Designing an antibody Fv against the toxin HicA

The target was HicA, the toxin of a bacterial toxin–antitoxin pair. The site combined an exposed helix and its neighboring loops with a hydrophobic patch of methionine and aromatic residues.

Target sequence: MKRYKVKEVIKMLEADGWELIATKGDHRQFKHPNKKGKVTVRGQKNEVLNQFLLNSIWKQAGWK

Starting Fv: VH: EVQLVESGGGLVQPGGSLRLSCAASGFDDDPLMMHWVRQAPGKGLEWVASILVPVGYTSYADSVKGRFTISADTSKNTAYLQMNSLRAEDTAVYYCARNRNGLARAGRSLAYWGQGTLVTVSS VL: DIQMTQSPSSLSASVGDRVTITCRASQSIRNYLAWYQQKPGKAPKLLIYSTSYLDSGVPSRFSGSRSGTDFTLTISSLQPEDFATYYCQQYYNYSLTFGQGTKVEIK

Modelled complex:
């Protein structure tokens, strides 16, 4: 399974049209103009996300 | 120099199938999204399909849903469009296109285009 | 579905004229709108993204603006190389809807 850094996942979200609406510490929340819910991405930009965090983000974004 | 090159177009009978390829070269980053856009002779641009390459998330225009499948092979820097149950109205030049990665506000605007490959669906 | 209605469908103008092309969205798309130029036999070329941002290398005579759901592409002083068809495109949702195009012919 390919691993991704926080900054790479943020770029994927932006490419799908998700927009940053809040930042608190290293927690970033995203909304999509046409999708329900939020996506929360936690961690520093260069931090590599583990598979559990990636699966959670994929599910929140509706990509899974 | 960056390049998108489509291939696989040609003449096919109604009901037939065809697979298009879009090979990317010269980019210093991996694509996040790839798109197919078609243009019937003398007509405007029509979006066909998109893929979010790292995760395989796809979307399709209603006119092709259920008949066309977009896919990508990251090891080959290539996107594909499998077209089944072709109809005369699918006749068009098919372009592949790609957005810029990580450019604020650019989103899914289509910064890079191939030169197109012609698909003709005719008896 | 978000429909993009572009007008006019064609126009003729002289070198040096100010040319305006309008695109109306069927619903709010905020600023998620791009403009493309396409010359005969060639692929489209991105001119403007996010309503008003010029893509790299695009001449400054091109500009874009918005009023509500109405978007405008302006060429301040038309040049011979601007003979082309122009398309707007929304990217607010994943359905990348284009306008039907505006053909600009030089008198």
């Amino acid at each position: 399974m390919k691993r991704y850094k926080v900054k790479e996942v943020i770029k994927m979200l932006e490419a799908d049209g998700w927009e940053l609406i809040a930042t608190k510490g290293d927690h970033r929340q995203f909304k999509h103009p046409n999708k329900k819910g939020k996506v929360t991405v936690r961690g520093q930009k260069n931090e590599v996300l583990n598979q559990f965090l990636l699966n959670s983000i994929w599910k929140q974004a509706g990509w899974k | 120099e960056v390049q998108l090159v489509e291939s696989g177009g040609g003449l096919v009978q109604p009901g037939g199938s065809l697979r298009l390829s879009c090979a990317a070269s010269g980019f210093d980053d991996d694509p996040l999204m790839m798109h197919w856009v078609r243009q019937a002779p003398g007509k405007g641009l029509e979006w066909v399909a998109s893929i979010l390459v790292p995760v395989g998330y796809t979307s399709y225009a209603d006119s092709v849903k259920g008949r066309f499948t977009i896919s990508a092979d990251t090891s080959k820097n290539t996107a594909y469009l499998q077209m089944n149950s072709l109809r005369a109205e699918d006749t068009a030049v098919y372009y592949c296109a790609r957005n810029r990665n990580g450019l604020a506000r650019a989103g899914r605007s289509l910064a890079y285009w191939g030169q197109g490959t012609l698909v003709t669906v005719s008896s | 579905d978000i429909q993009m209605t572009q007008s006019p469908s064609s126009l003729s103008a002289s070198v040096g004229d100010r040319v305006t092309i309008t695109c109306r969205a069927s619903q709010s798309i905020r600023n998620y709108l791009a403009w493309y130029q396409q010359k005969p036999g060639k692929a489209p070329k991105l001119l403007i993204y996010s309503t008003s941002y010029l893509d790299s290398g695009v001449p400054s005579r091109f500009s874009g603006s918005r009023s509500g759901t109405d978007f405008t592409l302006t060429i301040s002083s038309l040049q011979p190389e601007d003979f082309a068809t122009y398309y707007c495109q929304q990217y607010y949702n994943y359905s990348l809807t284009f306008g039907q195009g505006t053909k600009v012919e030089i008198k």

Binder residues carry the prefix H: (heavy chain) or L: (light chain), while unprefixed residues belong to HicA. Numbering runs sequentially along each chain rather than following an antibody scheme. All structures and outcomes here were predicted by a model, and real binding may differ. Each round applied one or two replacements to the current lead, the best design up to that point.

1. H:Asp30Tyr in CDR-H1 was paired with H:Val55Met in CDR-H2. The aspartate had no steady partner, while the valine lay against Trp58 and Trp63. Predicted binding was far weaker, and the starting design stayed. The variant could not be placed reliably on HicA, and neither replacement could be blamed individually.

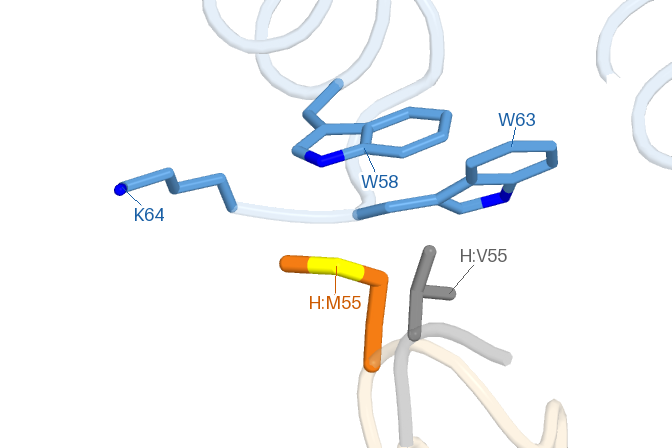
H:Val55Met near Trp58, Trp63 and Lys64, with the old side chain gray, the new one orange and target residues blue. Dashes in these pictures mark polar contacts in a single prediction; the description keeps to bonds found in a majority of the models.

2. L:Tyr32Ala removed a CDR-L1 side chain that hydrogen-bonded to Glu19. This was predicted to diminish binding, so the tyrosine remained. Alanine made no lasting contact, probably because a methyl group was too short to reach the target.

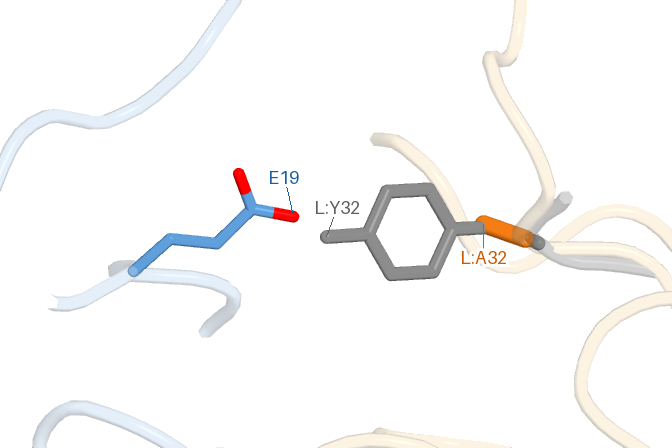
L:Tyr32Ala beside Glu19.

3. H:Gly107Arg added a long, positive side chain at a CDR-H3 position with no steady contact. Predicted binding was stronger, and the variant became the current lead. Arginine lay against Gly17, hydrogen-bonded to its backbone and formed a salt bridge with Glu19. The gain likely came from engaging a surface that glycine had left unused.

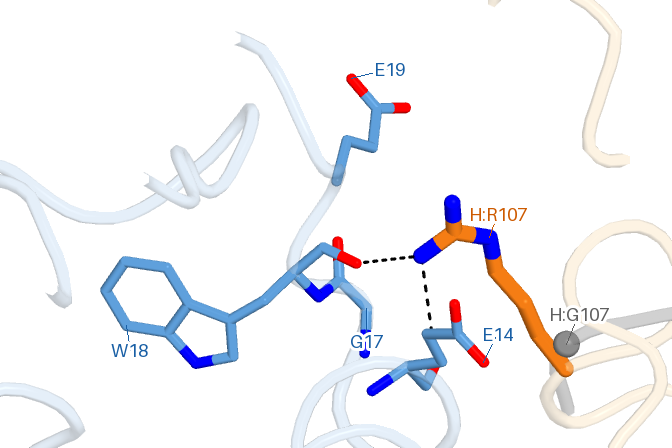
H:Gly107Arg with Glu14, Gly17, Trp18 and Glu19.

4. Next door, H:Arg108Leu replaced an arginine that hydrogen-bonded to the backbone of Asp16. Predicted binding became much weaker, and arginine was retained. Leucine only grazed Ala15, and H:Ala104 left Glu14, although L:Tyr94 picked up Asp16. An uncharged side chain unable to donate hydrogen bonds presumably suited this acidic spot poorly.

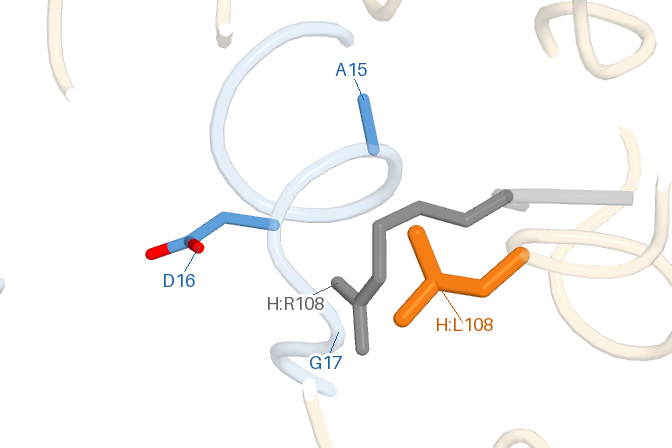
H:Arg108Leu with Ala15, Asp16 and Gly17.

5. H:Leu52Val shortened a CDR-H2 residue that rested on Trp63. The replacement was predicted to diminish binding sharply and was dropped. No dependable model of the complex emerged. Valine is also hydrophobic, but its shorter reach and branching next to the backbone may have spoiled the fit.

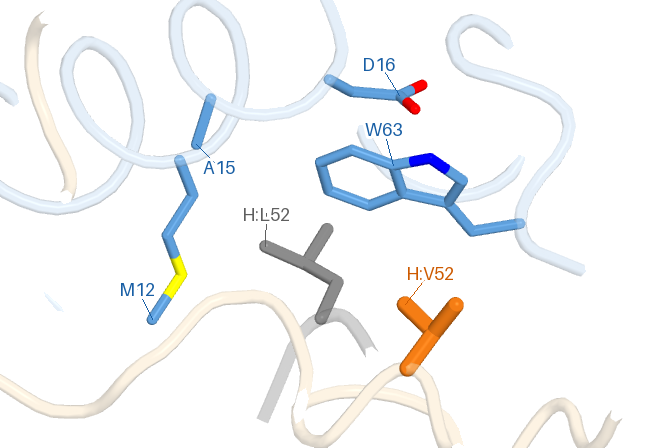
H:Leu52Val with Met12, Ala15, Asp16 and Trp63.

6. H:Leu52Ile and H:Pro54Phe changed CDR-H2 together. Leucine had touched Trp63, while proline sat against Tyr4 and Met12, its backbone hydrogen-bonded to Tyr4. The pair gave far weaker predicted binding and was discarded. Isoleucine contacted Asp16 and Trp63, phenylalanine kept only Met12, and L:Tyr94 gained hydrogen bonds to Asp16 and Lys35. Losing Tyr4 or proline's rigidity may have mattered, but the replacements' effects could not be separated.

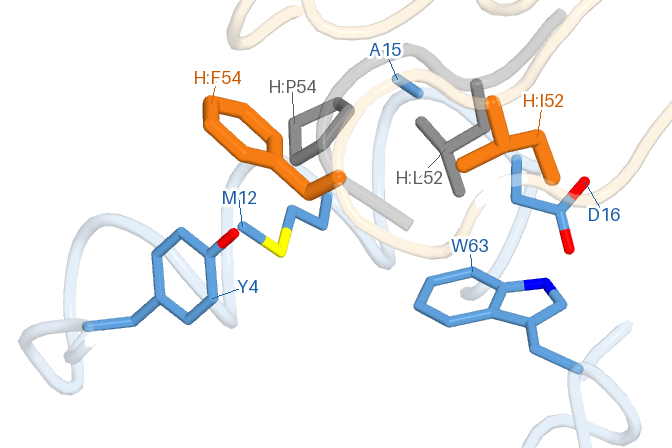
H:Leu52Ile and H:Pro54Phe with Tyr4, Met12, Asp16 and Trp63.

7. L:Tyr32Lys put a positive charge in place of the tyrosine bonded to Glu19. Predicted binding was weaker, leaving the current lead unchanged. Lysine merely brushed Glu19, forming no salt bridge. Meanwhile H:Arg107 left Gly17 and paired with Glu14, close to the like-charged Lys11. Both the lost hydrogen bond and this rearrangement may have contributed.

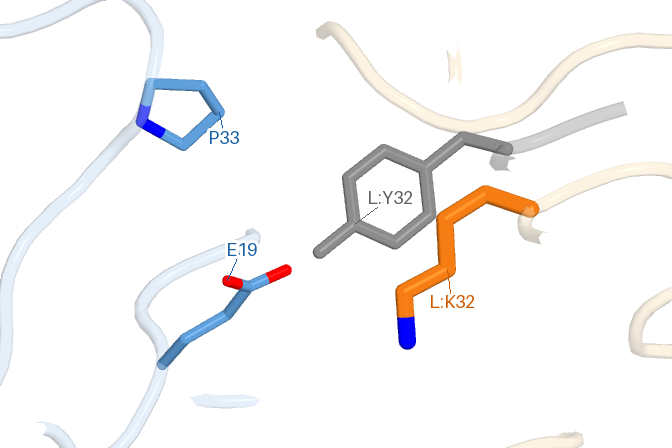
L:Tyr32Lys with Glu19 and Pro33.

8. This round combined H:Leu32Arg in CDR-H1 with H:Asn99Gln in CDR-H3. Leucine had leaned on Lys11 and Ala15, whereas asparagine had no regular contact. Together they were predicted to boost binding, and both were carried forward. Arginine scarcely reached Ala15, but the longer glutamine settled against it. H:Asp30 gained a salt bridge with Lys11, which H:Pro31 now touched too. The loops may have seated better along the helix, though neither replacement could be credited alone.

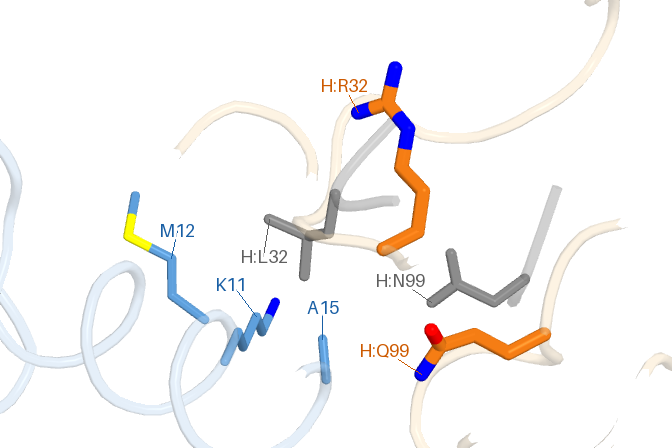
H:Leu32Arg and H:Asn99Gln with Lys11, Met12 and Ala15.

9. H:Arg107Phe replaced an arginine that by then touched Gly17, hydrogen-bonded to the Glu14 backbone and formed a salt bridge with Glu19. Predicted binding grew stronger, and phenylalanine joined the current lead. Its ring covered Asp16 and Gly17, while H:Arg108 gained a salt bridge with Asp16. Glycine leaves backbone exposed for a flat ring to lie on, and this packing, with the new charge pair, plausibly outweighed the lost polar contacts.

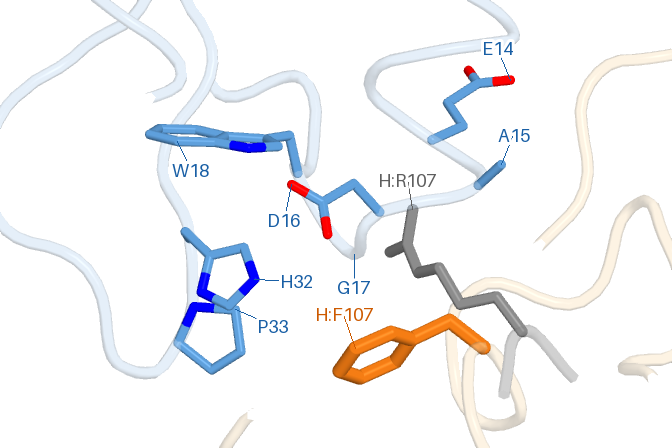
H:Arg107Phe with Glu14, Asp16, Gly17 and nearby target residues.

10. H:Leu52Val was combined with L:Asn93Ile in CDR-L3. The leucine now contacted Ala15, Asp16 and Trp63, and the asparagine just skimmed Asn34. Predicted binding was much weaker, so neither was kept. The complex was too uncertain for contacts to be read. Given round 5, valine may have been enough to cause the loss.

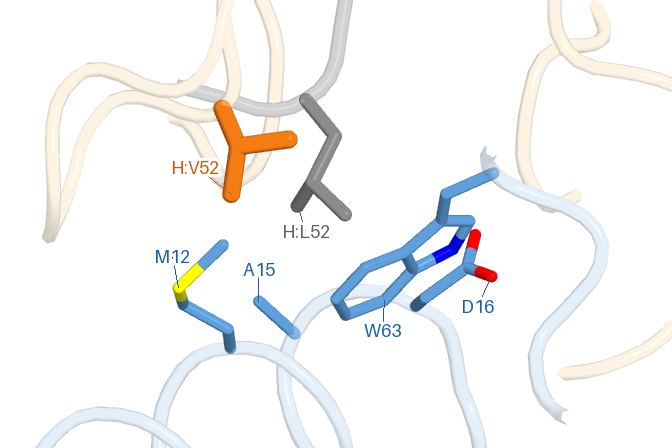
H:Leu52Val amid Met12, Ala15, Asp16 and Trp63.

11. L:Arg30Leu removed the charge from a CDR-L1 residue in faint contact with Pro33. It was predicted to diminish binding greatly, and arginine stayed. The variant had no trustworthy placement, which so faint a contact did not explain. The arginine had paired with Glu19 in the starting design, so an electrostatic role was possible.

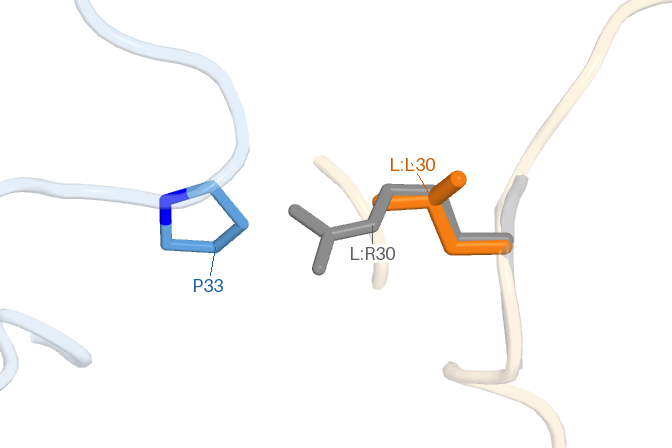
L:Arg30Leu near Pro33, with the variant overlaid on the earlier design's pose.

12. H:Arg32His came with H:Val55Ala. Arginine had grazed Ala15, and valine had nestled among Met12, Trp58 and Trp63. Weaker predicted binding ruled the pair out. Histidine still grazed Ala15, but alanine lost Met12, and H:Leu52 slipped off Ala15 and Asp16. Looser hydrophobic packing was a plausible cause, although neither replacement was tested alone.

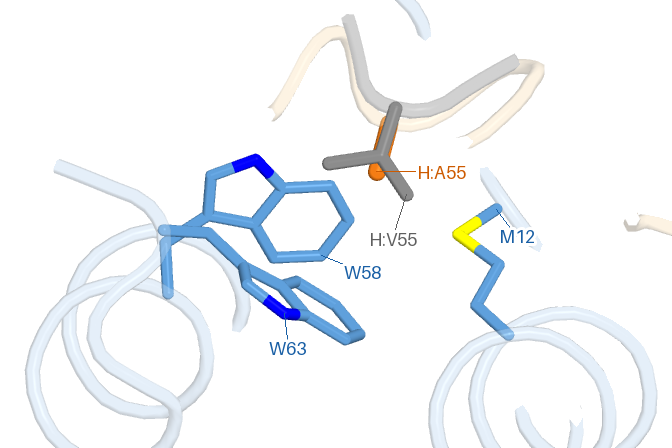
H:Val55Ala with Met12, Trp58 and Trp63.

13. H:Phe107His exchanged the ring lying over Asp16 and Gly17 for a smaller, more polar one. This was predicted to diminish binding, so phenylalanine remained. Histidine touched the same residues, leaving the contacts no guide to the difference. Phenylalanine's larger nonpolar face may simply have packed better.

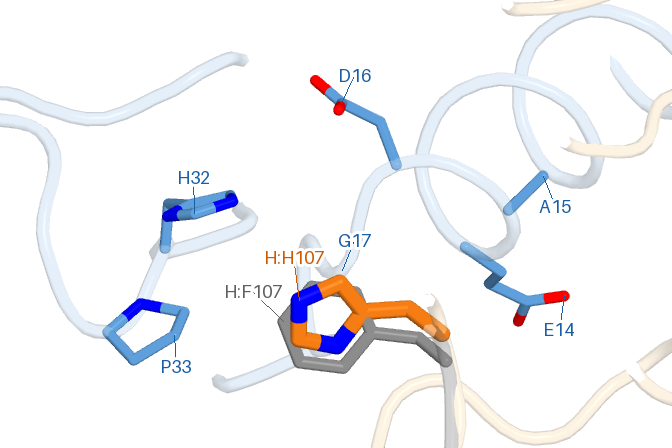
H:Phe107His with Asp16, Gly17 and surrounding target residues.

14. L:Tyr32Leu replaced a tyrosine that now rested on Pro33 instead of bonding to Glu19. Predicted binding was essentially unchanged, and the current lead was retained. Leucine also rested on Pro33. In this arrangement nonpolar bulk seemed sufficient, whereas alanine and lysine had been tried in earlier designs that used the hydrogen bond.

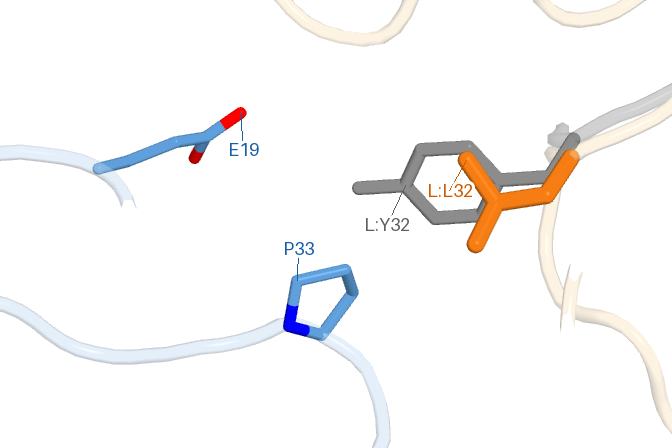
L:Tyr32Leu with Glu19 and Pro33.

15. H:Arg32Trp and L:Arg30Asn replaced arginines that lightly touched Ala15 and Pro33, respectively. Predicted binding was far weaker, and both arginines stayed. Neither new residue held a contact, H:Leu52 lost Ala15 and Asp16, and L:Tyr92 lost its hydrogen bond to the Pro33 backbone. One or both arginines may have helped position the wider interface.

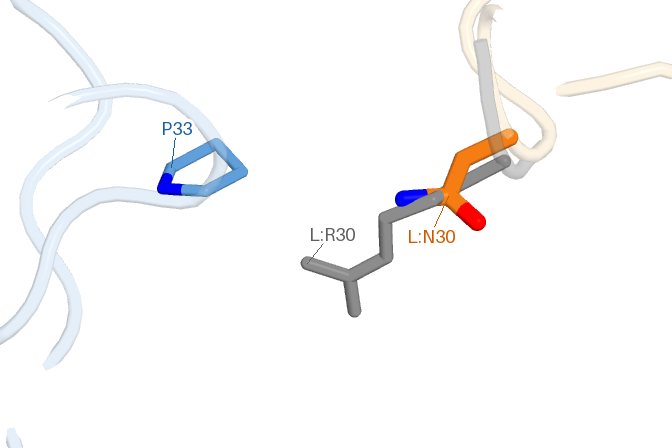
L:Arg30Asn near Pro33.

16. H:Leu52Phe enlarged the side chain seated against Ala15, Asp16 and Trp63. The result was weaker predicted binding, and leucine was kept. Phenylalanine held those partners and added Met12, while H:Ala104 reached Glu14 and Glu19. However, packing was lost between H:Asp30 and Lys11, H:Pro54 and Tyr4, and H:Val55 and Met12, suggesting that the ring displaced its neighbors.

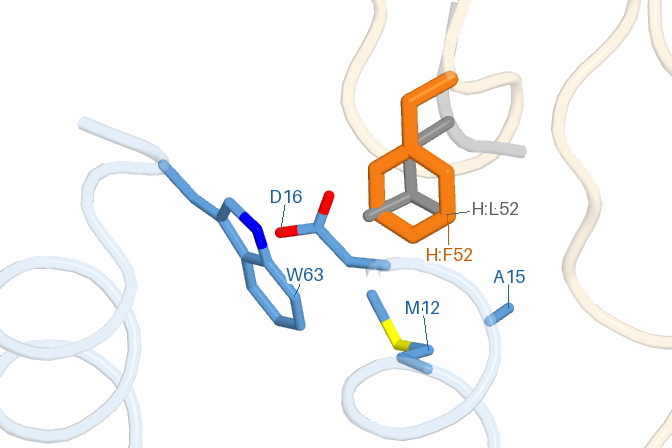
H:Leu52Phe with Met12, Ala15, Asp16 and Trp63.

17. H:Leu52Ile swapped the same leucine, still against Ala15, Asp16 and Trp63, for its isomer. It was predicted to diminish binding severely and was not adopted. Isoleucine traded Ala15 for Met12, and L:Tyr92 lost its hydrogen bond to Pro33. Isoleucine and valine both branch at the beta carbon, so shape probably mattered here as well as size.

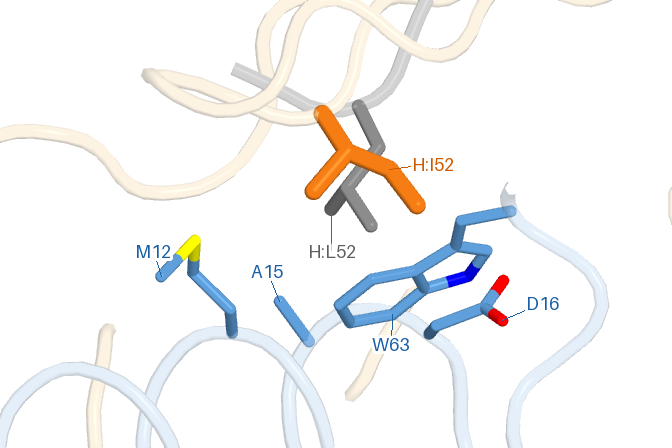
H:Leu52Ile with Met12, Ala15, Asp16 and Trp63.

The best design overall came from round 9 and carried H:Leu32Arg, H:Asn99Gln and H:Gly107Phe. Its predicted binding was far stronger than that of the starting design, and its interface was modelled with confidence.

Final Fv: VH: EVQLVESGGGLVQPGGSLRLSCAASGFDDDPRMMHWVRQAPGKGLEWVASILVPVGYTSYADSVKGRFTISADTSKNTAYLQMNSLRAEDTAVYYCARQRNGLARAFRSLAYWGQGTLVTVSS VL: DIQMTQSPSSLSASVGDRVTITCRASQSIRNYLAWYQQKPGKAPKLLIYSTSYLDSGVPSRFSGSRSGTDFTLTISSLQPEDFATYYCQQYYNYSLTFGQGTKVEIK

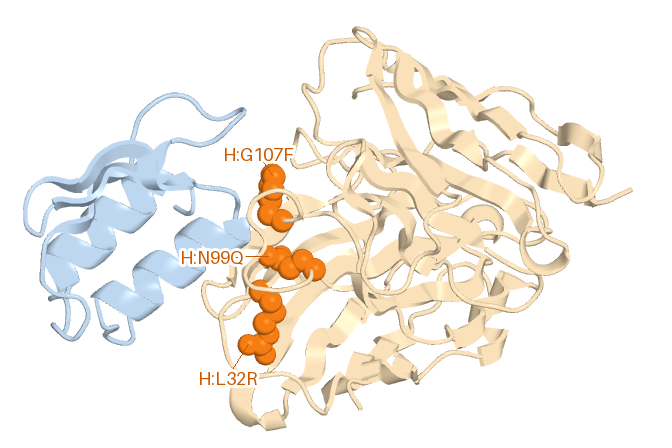
The final complex, with HicA pale blue, the binder pale orange and side chains that differ from the start as orange spheres.

Against HicA, the predictions favored a closely fitted hydrophobic CDR-H2, with H:Leu52, H:Pro54, H:Val55 and H:Tyr57 covering Tyr4, Met12, Trp58 and Trp63. Along the helix and its end, they favored a nonpolar ring at H:107 over Asp16 and Gly17, beside an arginine at H:108 paired with Asp16. H:Arg32 and H:Gln99 were favored as a pair, with the glutamine hydrogen-bonded to the Ala15 backbone and nearby H:Asp30 bridging to Lys11. On the light chain, L:Tyr92 held Pro33 and Asn34, tyrosine or leucine served at L:32, and arginine was preferred at L:30 despite its slight contact.

The predictions argued against beta-branched or bulkier residues at H:52, alanine or lysine at L:32, histidine in place of H:Phe107, and leucine in place of H:Arg108 or L:Arg30. Changes to H:Pro54 and H:Val55 also fared poorly, though they were only tried alongside other replacements.